Researcher: A phenylalanine on a target loop lies where the starting nanobody's CDR1 and CDR3 come together. The target is an Spx/MgsR family RNA polymerase-binding regulatory protein from a Gammaproteobacteria bacterium.

Target: MTKIYGIRSCDTCRKALAWLASHHIKYEFIDLRADGIDEGLVRRWQKVAGWETLLNKRSITWRKIPPFDREDLNADKACELILSFPTVMKRPVLDNGKQVILGFNGLSYDKLQLK

Starting nanobody: QVQLVESGGGLVQAGGSLRLSCAASGFTFSTYAMRWYRQAPGKEREWVAAISRRGRYIYYADSVKGRFTISRDNAKNTVYLQMNSLKPEDTAVYYCNVLTEDTSGDIKDYWGQGTQVTVSA

Predicted structure:
Amino acid sequence: MTKIYGIRSCDTCRKALAWLASHHIKYEFIDLRADGIDEGLVRRWQKVAGWETLLNKRSITWRKIPPFDREDLNADKACELILSFPTVMKRPVLDNGKQVILGFNGLSYDKLQLK
Amino acid sequence: QVQLVESGGGLVQAGGSLRLSCAASGFTFSTYAMRWYRQAPGKEREWVAAISRRGRYIYYADSVKGRFTISRDNAKNTVYLQMNSLKPEDTAVYYCNVLTEDTSGDIKDYWGQGTQVTVSA
């Protein structure tokens, strides 16, 4: 079952959902802000994509996090930040158990159609 | 709603010790880092110490390193500041602070009312 984690009002998330619907891919949408992620899930995504890639350092949330919490980052600190502030993570996150895709562009999701 | 209530302040002689507590309610305490700040009369509020949500990462301002110890008890929803070797320049109102994200994705900054610490020469 393909799961997509994001925020429904986010334009990038809306585009991702529209792409999935237009390609007849069945999915479950999970809202990041409603405690839809846990430590095990974040660590899985870090393992697949890398903890640095998972963070959105251009986000408003990133700018509001005190500088000491953002210094000397590692996988563990990044995970703690994401669990405290889900909106600091790139969105959407597509996870079908085999693939983890961060963000959205049409080329990224094309690989969902490969056998 | 979020409440932070500091206690443990008082008058102490230079070289003495105090232990501050901050009781937290209205949010999931173990999800967030906690911080202590202080403000002396006529001065800007300054950061003192921070502790990550599970206590793995602890940070201090240079002015208090080696003298102050921050800790937390997630079972009691409380953060502590043990202040040793106090100096007159540590005299201030001490505040605990938390930055949270609500279910709407809004980032909120909460402060307690403060507790007065006065260090006599």
């Amino acid at each position: 079952m393909t799961k997509i984690y994001g925020i429904r009002s986010c334009d990038t998330c809306r585009k991702a959902l529209a792409w999935l619907a237009s390609h007849h891919i069945k999915y479950e949408f999970i809202d990041l802000r409603a405690d839809g992620i846990d430590e095990g899930l974040v660590r899985r995504w870090q393992k697949v994509a890398g903890w640095e890639t998972l963070l959105n350092k251009r986000s408003i949330t990133w700018r509001k996090i005190p500088p000491f919490d953002r210094e000397d980052l590692n996988a563990d600190k990044a995970c703690e930040l994401i669990l405290s502030f889900p909106t600091v993570m790139k969105r959407p996150v597509l996870d079908n158990g085999k693939q983890v895709i961060l963000g959205f562009n049409g080329l990224s999701y094309d690989k969902l159609q490969l056998k | 709603q979020v409440q932070l209530v500091e206690s443990g302040g008082g008058l102490v002689q230079a070289g003495g010790s105090l232990r501050l507590s901050c009781a937290a309610s209205g949010f999931t305490f173990s999800t967030y880092a906690m911080r202590w700040y202080r403000q002396a009369p006529g001065k800007e509020r300054e950061w003192v110490a921070a502790i990550s949500r599970r206590g793995r990462y602890i940070y201090y301002a240079d002015s208090v390193k080696g003298r102050f110890t921050i800790s937390r008890d997630n079972a009691k929803n409380t953060v502590y500041l043990q202040m040793n070797s106090l100096k007159p320049e540590d005299t201030a109102v001490y505040y605990c602070n938390v930055l949270t994200e609500d279910t709407s994705g809004d980032i909120k900054d909460y402060w307690g009312q403060g507790t007065q610490v006065t260090v006599s020469a």

Modeller: That is the target's Phe85, touched by the binder's Tyr32, Leu99 and Glu101. Numbering runs sequentially along each chain, without an antibody scheme. None of these binders has been made or assayed, so every structure and outcome is computed. Each variant is compared with the reference, the best design so far.

Researcher: Would Thr31Phe hurt how the binder sticks?

Modeller: Yes, it's predicted to hurt. This CDR1 residue hydrogen-bonds to the target's Ser84 through its backbone, before and after. The ring adds no contact, and the contacts don't explain the decline.

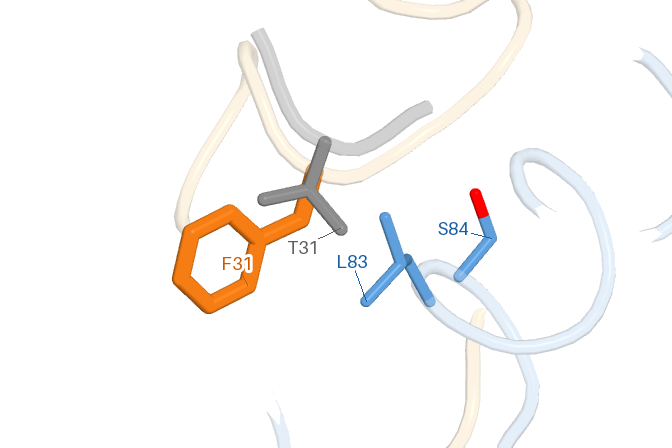
Thr31Phe near Leu83 and Ser84, with the old side chain gray, the new one orange and target residues blue. Here and below, any dashes link polar atoms that lie close in one sampled model; the text counts only contacts that most of the models share.

Researcher: If I introduce Ile107Met, does binding go down?

Modeller: Yes, predicted binding drops. In CDR3, isoleucine rests against the target's Lys64, while methionine also reaches Thr61 and Phe85. However, the binder's Glu101 loses its hydrogen bond to the target's Thr87 backbone. Perhaps the longer side chain unsettles the loop.

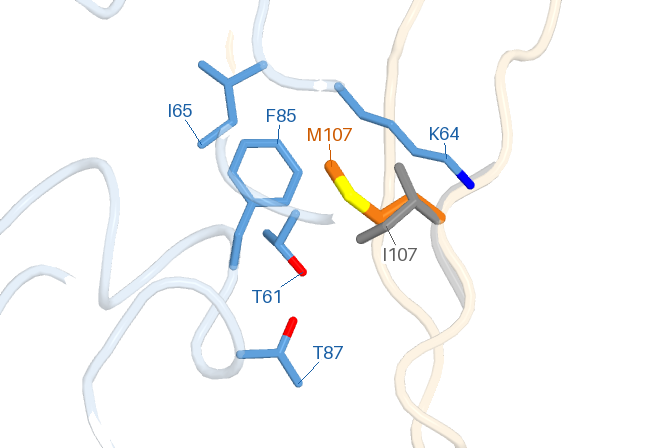
Ile107Met with target Thr61, Lys64 and Phe85.

Researcher: Is Tyr32Arg/Tyr57Asn/Leu99Pro a better binder than the reference?

Modeller: No, it's predicted to be far poorer, with no reliable pose. The binder's Tyr32 and Leu99 ordinarily cover the target's Phe85, and its Tyr57 lies along Asp76 and Lys77. Removing that much packing may be the cause, but no single mutation can be blamed.

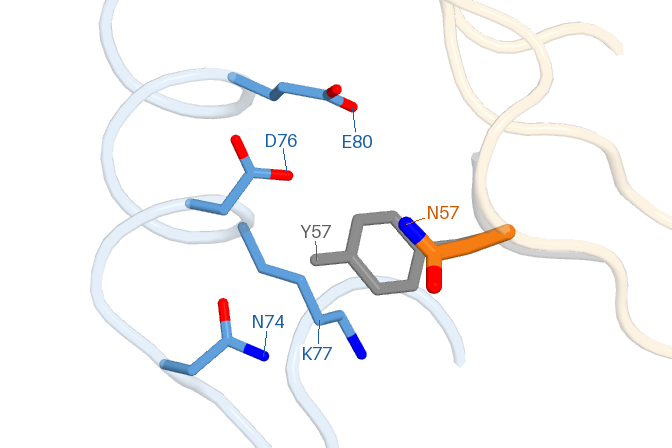
Tyr57Asn overlaid on the earlier pose, near target Asp76 and Lys77.

Researcher: Does Thr31Leu/Tyr59Ile/Asp102Glu reduce affinity?

Modeller: Yes, it reduces the predicted affinity. Leu31 keeps the backbone bond to the target's Ser84, and Glu102 only grazes its Arg33. In CDR2, Ile59 trades a hydrogen bond to the target's Lys77 for contact with Phe68, but the binder's Trp47 loses that same ring, so there may be no net gain in packing.

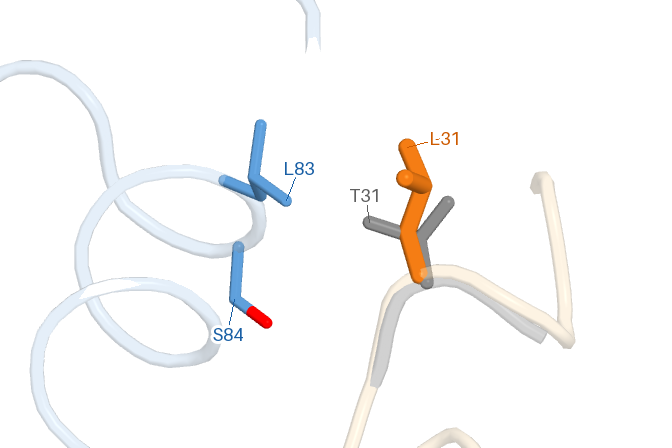
Thr31Leu beside target Leu83 and Ser84.

Researcher: What consequence does Thr100Val/Glu101Met/Thr103Ser have?

Modeller: Predicted binding becomes much weaker, and the binder has no dependable placement. In the reference, Glu101 hydrogen-bonds to the target's Thr87, while both threonines hardly meet the target. These changes together might reshape CDR3, but their effects can't be separated.

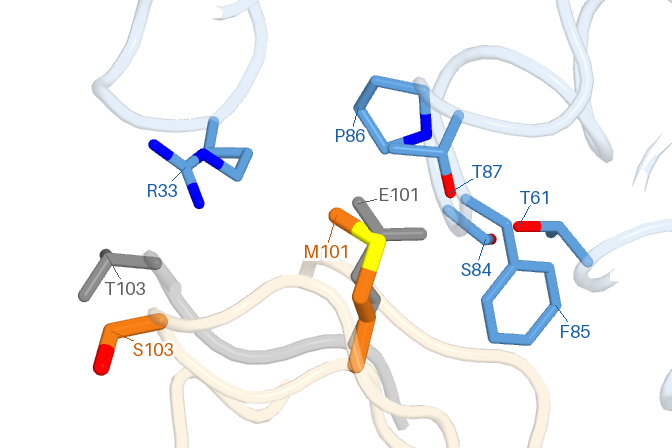
Glu101Met and Thr103Ser near target Arg33, Phe85 and Thr87.

Researcher: Would Tyr59Met hurt binding?

Modeller: No, it should actually help. Tyrosine's hydrogen bond to the target's Lys77 gives way to methionine lying against Phe68, and the binder's Ile107 picks up the target's Phe85. A flexible, nonpolar chain plausibly suits the Phe68 ring. Isoleucine reached it too, but alongside other mutations and with Trp47's contact lost. Tyr59Met becomes the reference.

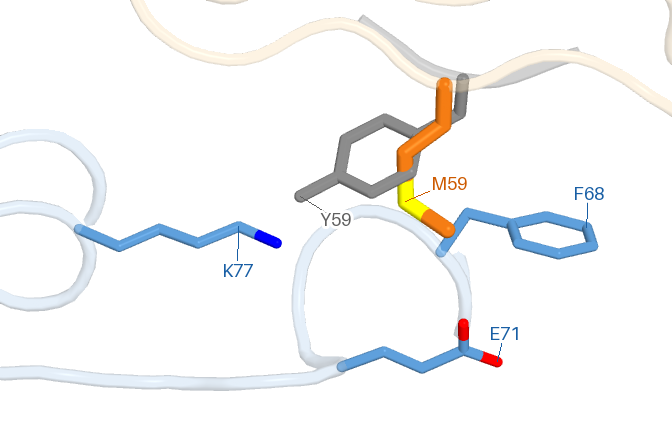
Tyr59Met with target Phe68 and Lys77.

Researcher: With Thr103Ser/Gly105Leu/Ile107Leu, does binding go down?

Modeller: No, it holds about steady in the prediction. Leu105 reaches the target's Ile7, Arg33 and Thr87, where glycine offered almost nothing. Leu107 keeps isoleucine's partners, and Ser103 stays peripheral. The binder's Ser104 loses its backbone bond to the target's Arg33, possibly offsetting the gains. The reference stays.

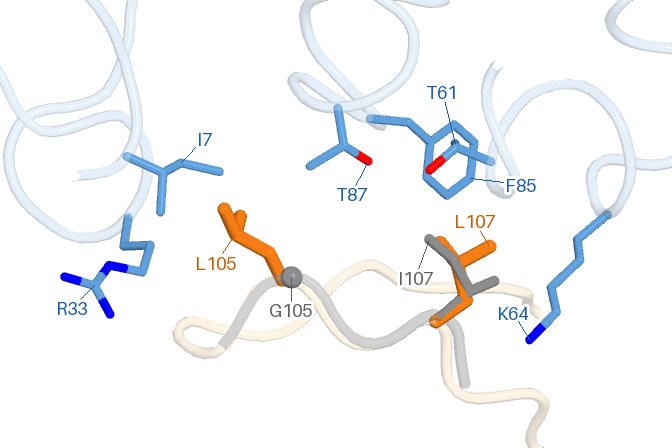
Gly105Leu and Ile107Leu near target Ile7, Arg33, Lys64 and Phe85.

Researcher: Is Glu101Met/Gly105Leu/Ile107Leu a better binder than the reference?

Modeller: Yes, it's predicted to be better, and it becomes the reference. The leucines make the same contacts as before. Met101 gives up glutamate's hydrogen bonds to the target's Thr87 but stays against Phe85. Sparing a charge from burial beside that ring may help. Still, this variant also keeps Thr103, and Glu101Met fared badly in other company, so the credit belongs to the combination.

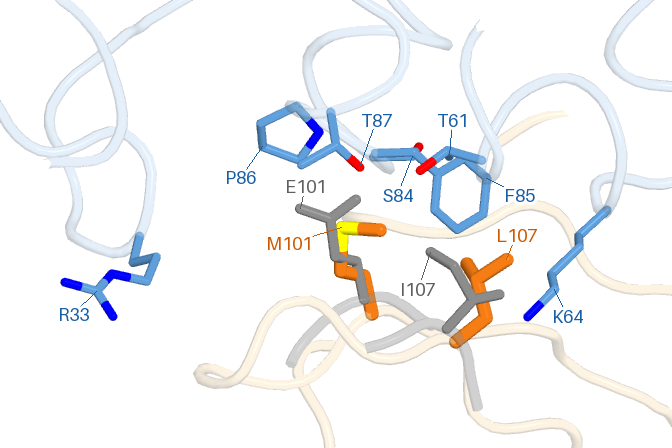
Glu101Met and Ile107Leu around target Lys64, Phe85 and Thr87.

Researcher: Does Tyr32Phe/Arg54Ser/Met59Tyr reduce affinity?

Modeller: Yes, the predicted affinity falls sharply. Phe32 keeps tyrosine's contacts. Ser54 replaces a salt bridge to the target's Glu39 with a hydrogen bond to Glu80, and Tyr59 leaves the target's Phe68 for Lys77. Losing the salt bridge and reversing the helpful methionine mutation are the likelier costs.

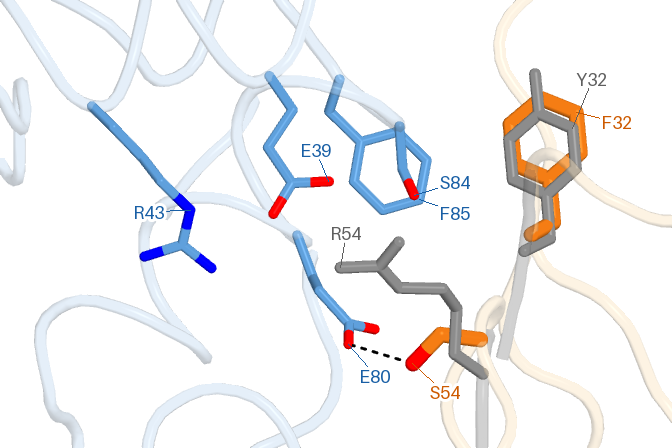
Tyr32Phe and Arg54Ser with target Glu39, Glu80 and Phe85.

Researcher: What does Tyr32Leu/Arg54Tyr/Leu99Val do to binding?

Modeller: Modelled binding becomes much weaker. The binder's Leu32 keeps the target's Ser84 but misses Phe85, and the shorter Val99 no longer reaches Ile65. Tyr54 hydrogen-bonds to the target's Glu39 but cannot pair charges with it. Both the thinner packing and the missing salt bridge could contribute.

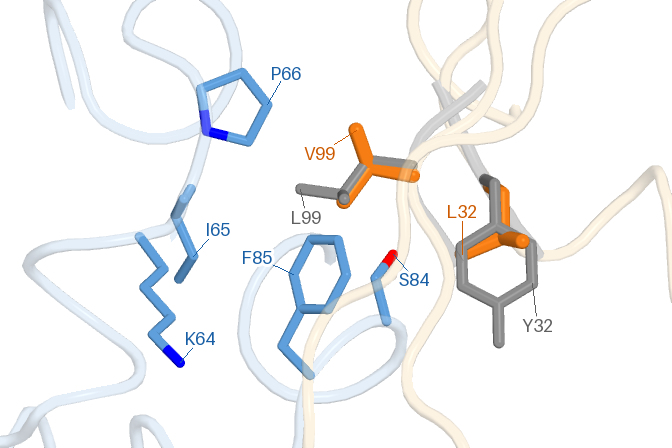
Leu99Val and Tyr32Leu near target Ile65, Ser84 and Phe85.

Researcher: Would Tyr32Phe/Ala33Pro/Arg35His hurt binding?

Modeller: No, it's expected to help, and it becomes the reference. Phe32 still covers the target's Ser84 and Phe85. The binder's Pro33 meets Asp69 and Phe85, where alanine touched Phe68. His35 exchanges arginine's salt bridge to the target's Asp69 for a hydrogen bond and settles against Phe68. Framework Tyr37 and Trp47 also gain that ring, while the binder's Ser52 and Tyr57 release it. Together, these compact rings may let CDR1 fit more closely.

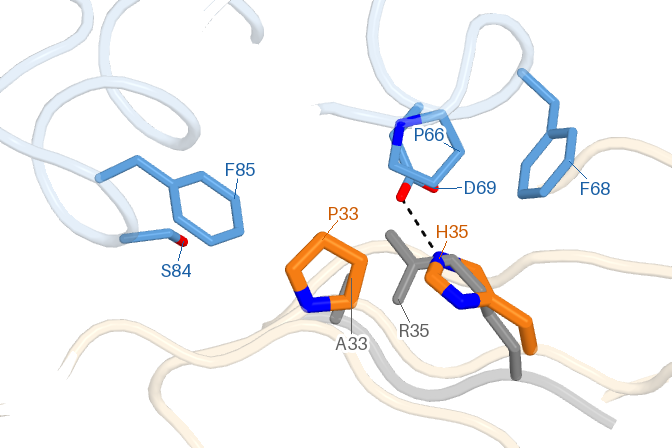
Arg35His and Ala33Pro with target Phe68, Asp69 and Phe85.

Researcher: If I introduce Arg53Glu/Thr100Ser/Leu107Thr, does binding drop?

Modeller: Yes, steeply in the prediction, leaving no trustworthy pose. Arg53 lies against the target's Glu80, so glutamate there could be repelled. Threonine would also offer less nonpolar surface than Leu107 to the target's Thr61, Lys64 and Phe85. The binder's Thr100 is marginal to the interface, and none of these changes is isolated.

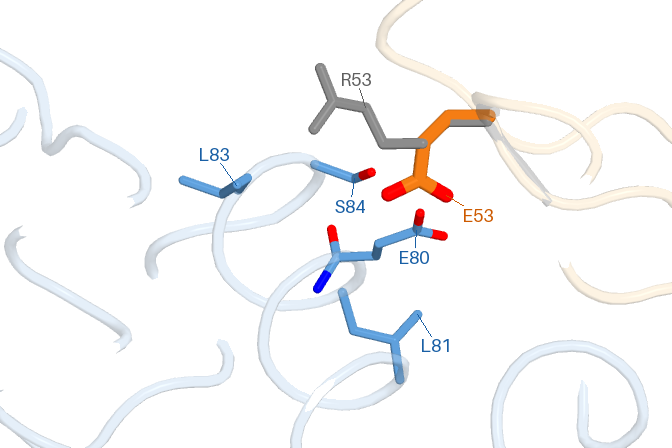
Arg53Glu overlaid on the earlier pose, near target Glu80 and Leu83.

Researcher: Is Tyr57Phe a better binder than the reference?

Modeller: No, they're predicted to be on par, so the reference stays. Hydrogen bonds to the target's Asn74 and Asp76 disappear, as does the salt bridge from the binder's Arg56 to Asp76. The ring still lies along the target's Asp76 and Lys77 and now meets Glu80, suggesting that its packing can make up for those polar links.

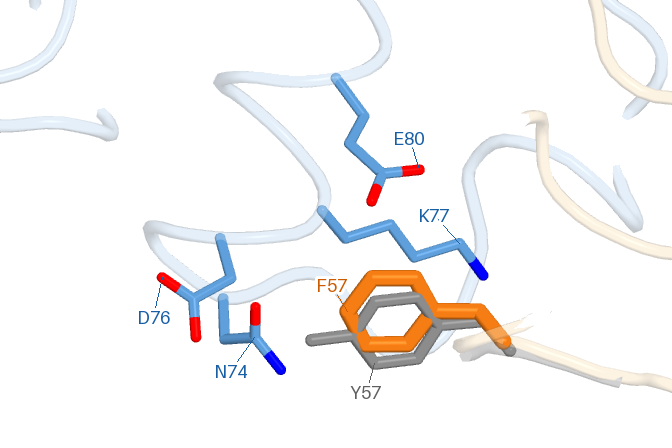
Tyr57Phe with target Asn74, Asp76, Lys77 and Glu80.

Researcher: Does Pro33Tyr/Arg53Asn/Leu105Val reduce affinity?

Modeller: Yes, the computed affinity falls greatly, and the pose is uncertain. Tyrosine may be too bulky for proline's place beside the target's Asp69 and Phe85. Asn53 removes a positive charge near the target's Glu80, and valine may fall short of Leu105's patch, which spans the target's Ile7, Leu32, Arg33, Pro86 and Thr87.

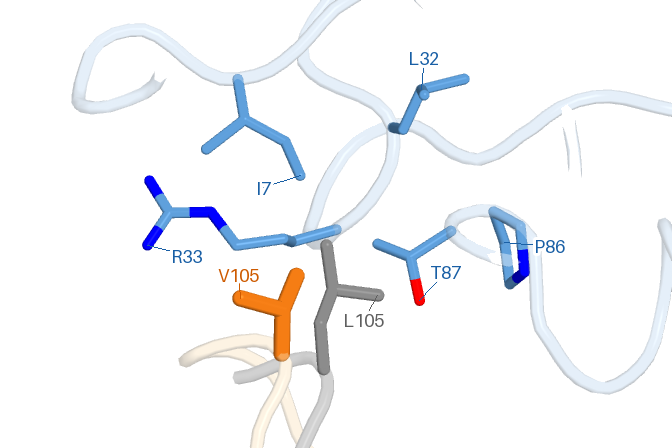
Leu105Val near target Ile7, Leu32, Arg33 and Thr87.

Researcher: What consequence does Ser52Thr/Leu99Met/Leu107Ile have?

Modeller: Predicted binding becomes weaker. Thr52 turns a glancing contact with the target's Glu80 into a hydrogen bond, and Met99 extends beyond Phe85 to Lys64 and Pro66. Ile107, though, loses the target's Phe85. That may outweigh the additions, although isoleucine reaches the ring in an earlier reference.

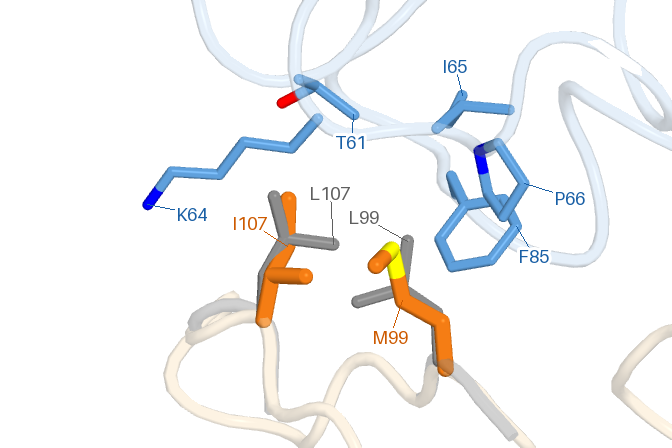
Leu99Met and Leu107Ile near target Lys64, Pro66 and Phe85.

Researcher: Would Phe32His/Pro33Val/Thr103Trp hurt binding?

Modeller: Yes, it's predicted to hurt badly, with no convincing pose. The binder's Phe32 and Pro33 both touch the target's Phe85, and a more polar ring beside a less constrained backbone could disrupt that fit. Trp103 also adds bulk where threonine only brushes the target's Arg33.

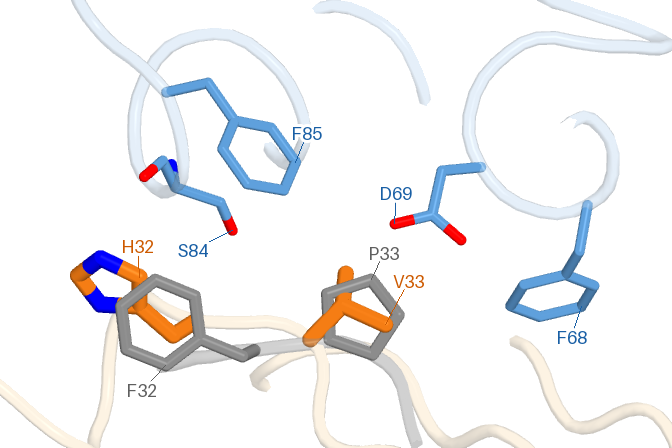
Pro33Val and Phe32His with target Asp69, Ser84 and Phe85.

Researcher: With Phe32Met/Tyr57Asn/Leu105Val, does binding go down?

Modeller: Yes, predicted binding drops a long way, and the pose shifts. Met32 keeps only the target's Phe85, Asn57 keeps only Lys77, and Val105 merely skims Arg33. The binder's Tyr37 and Ala50 also leave the target's Phe68. Trimming several supports at once probably lets the binder slip.

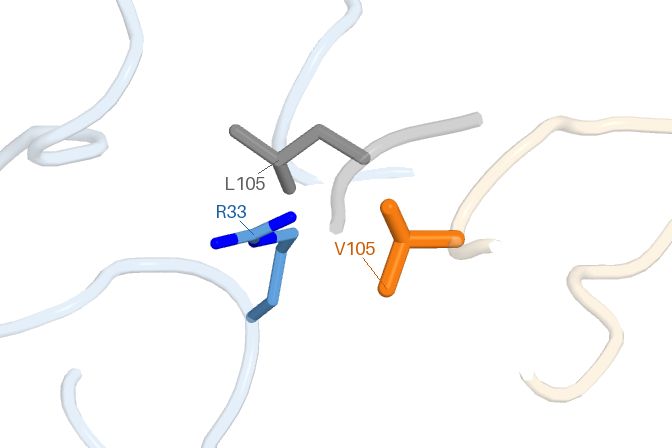
Leu105Val near target Arg33, with the old binder overlaid on the new pose.

Researcher: Is Arg54Pro/Leu99Arg/Thr103Glu a better binder than the reference?

Modeller: No, it's predicted to be far poorer. Pro54 touches the target's Glu80 but forfeits the Glu39 salt bridge. Arg99 leaves the target's Phe85 for Pro66 and a hydrogen bond to the Lys64 backbone, while Glu103 stays peripheral. The binder's His35, Tyr37 and Ala50 all lose the target's Phe68. The new contacts seem poor compensation for uncovering those rings.

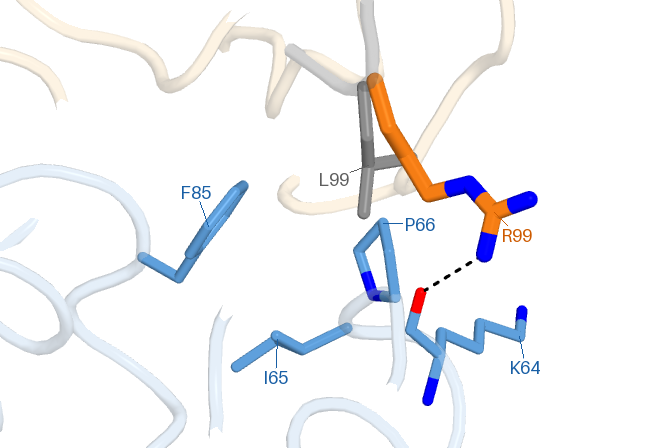
Leu99Arg with target Lys64, Pro66 and Phe85.

Researcher: Which design comes out best overall?

Modeller: The one carrying Tyr32Phe/Ala33Pro/Arg35His/Tyr59Met/Glu101Met/Gly105Leu/Ile107Leu. It is predicted to bind far better than the start, with a confidently modelled interface.

Final nanobody: QVQLVESGGGLVQAGGSLRLSCAASGFTFSTFPMHWYRQAPGKEREWVAAISRRGRYIMYADSVKGRFTISRDNAKNTVYLQMNSLKPEDTAVYYCNVLTMDTSLDLKDYWGQGTQVTVSA

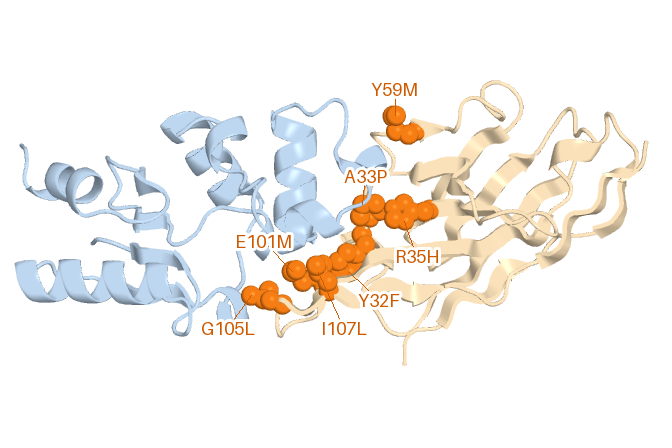
The final complex, with the target pale blue, the binder pale orange and side chains that differ from the start as orange spheres.

Researcher: So what does this target want from a binder?

Modeller: The predictions favor close, largely nonpolar cover for two target rings. Phe85 takes the binder's Phe32, Pro33, Leu99, Met101 and Leu107. Phe68 takes its Tyr37, Trp47, Ala50 and Met59, along with His35, which also hydrogen-bonds to the target's Asp69. Leucine at binder position 105 extends the interface toward the target's Ile7.

In CDR2, they favor Arg54 paired with the target's Glu39, Arg53 beside its Glu80, and an aromatic ring at binder position 57, with or without the hydroxyl.

They disfavor bulky nonpolar residues at binder position 31 and methionine at 107. Variants that remove Arg54, lose the six-membered ring at 32 or 57, replace Pro33 or Leu99, or shorten Leu105 all fare worse too. Those changes come in combinations, so the case against each one is less certain.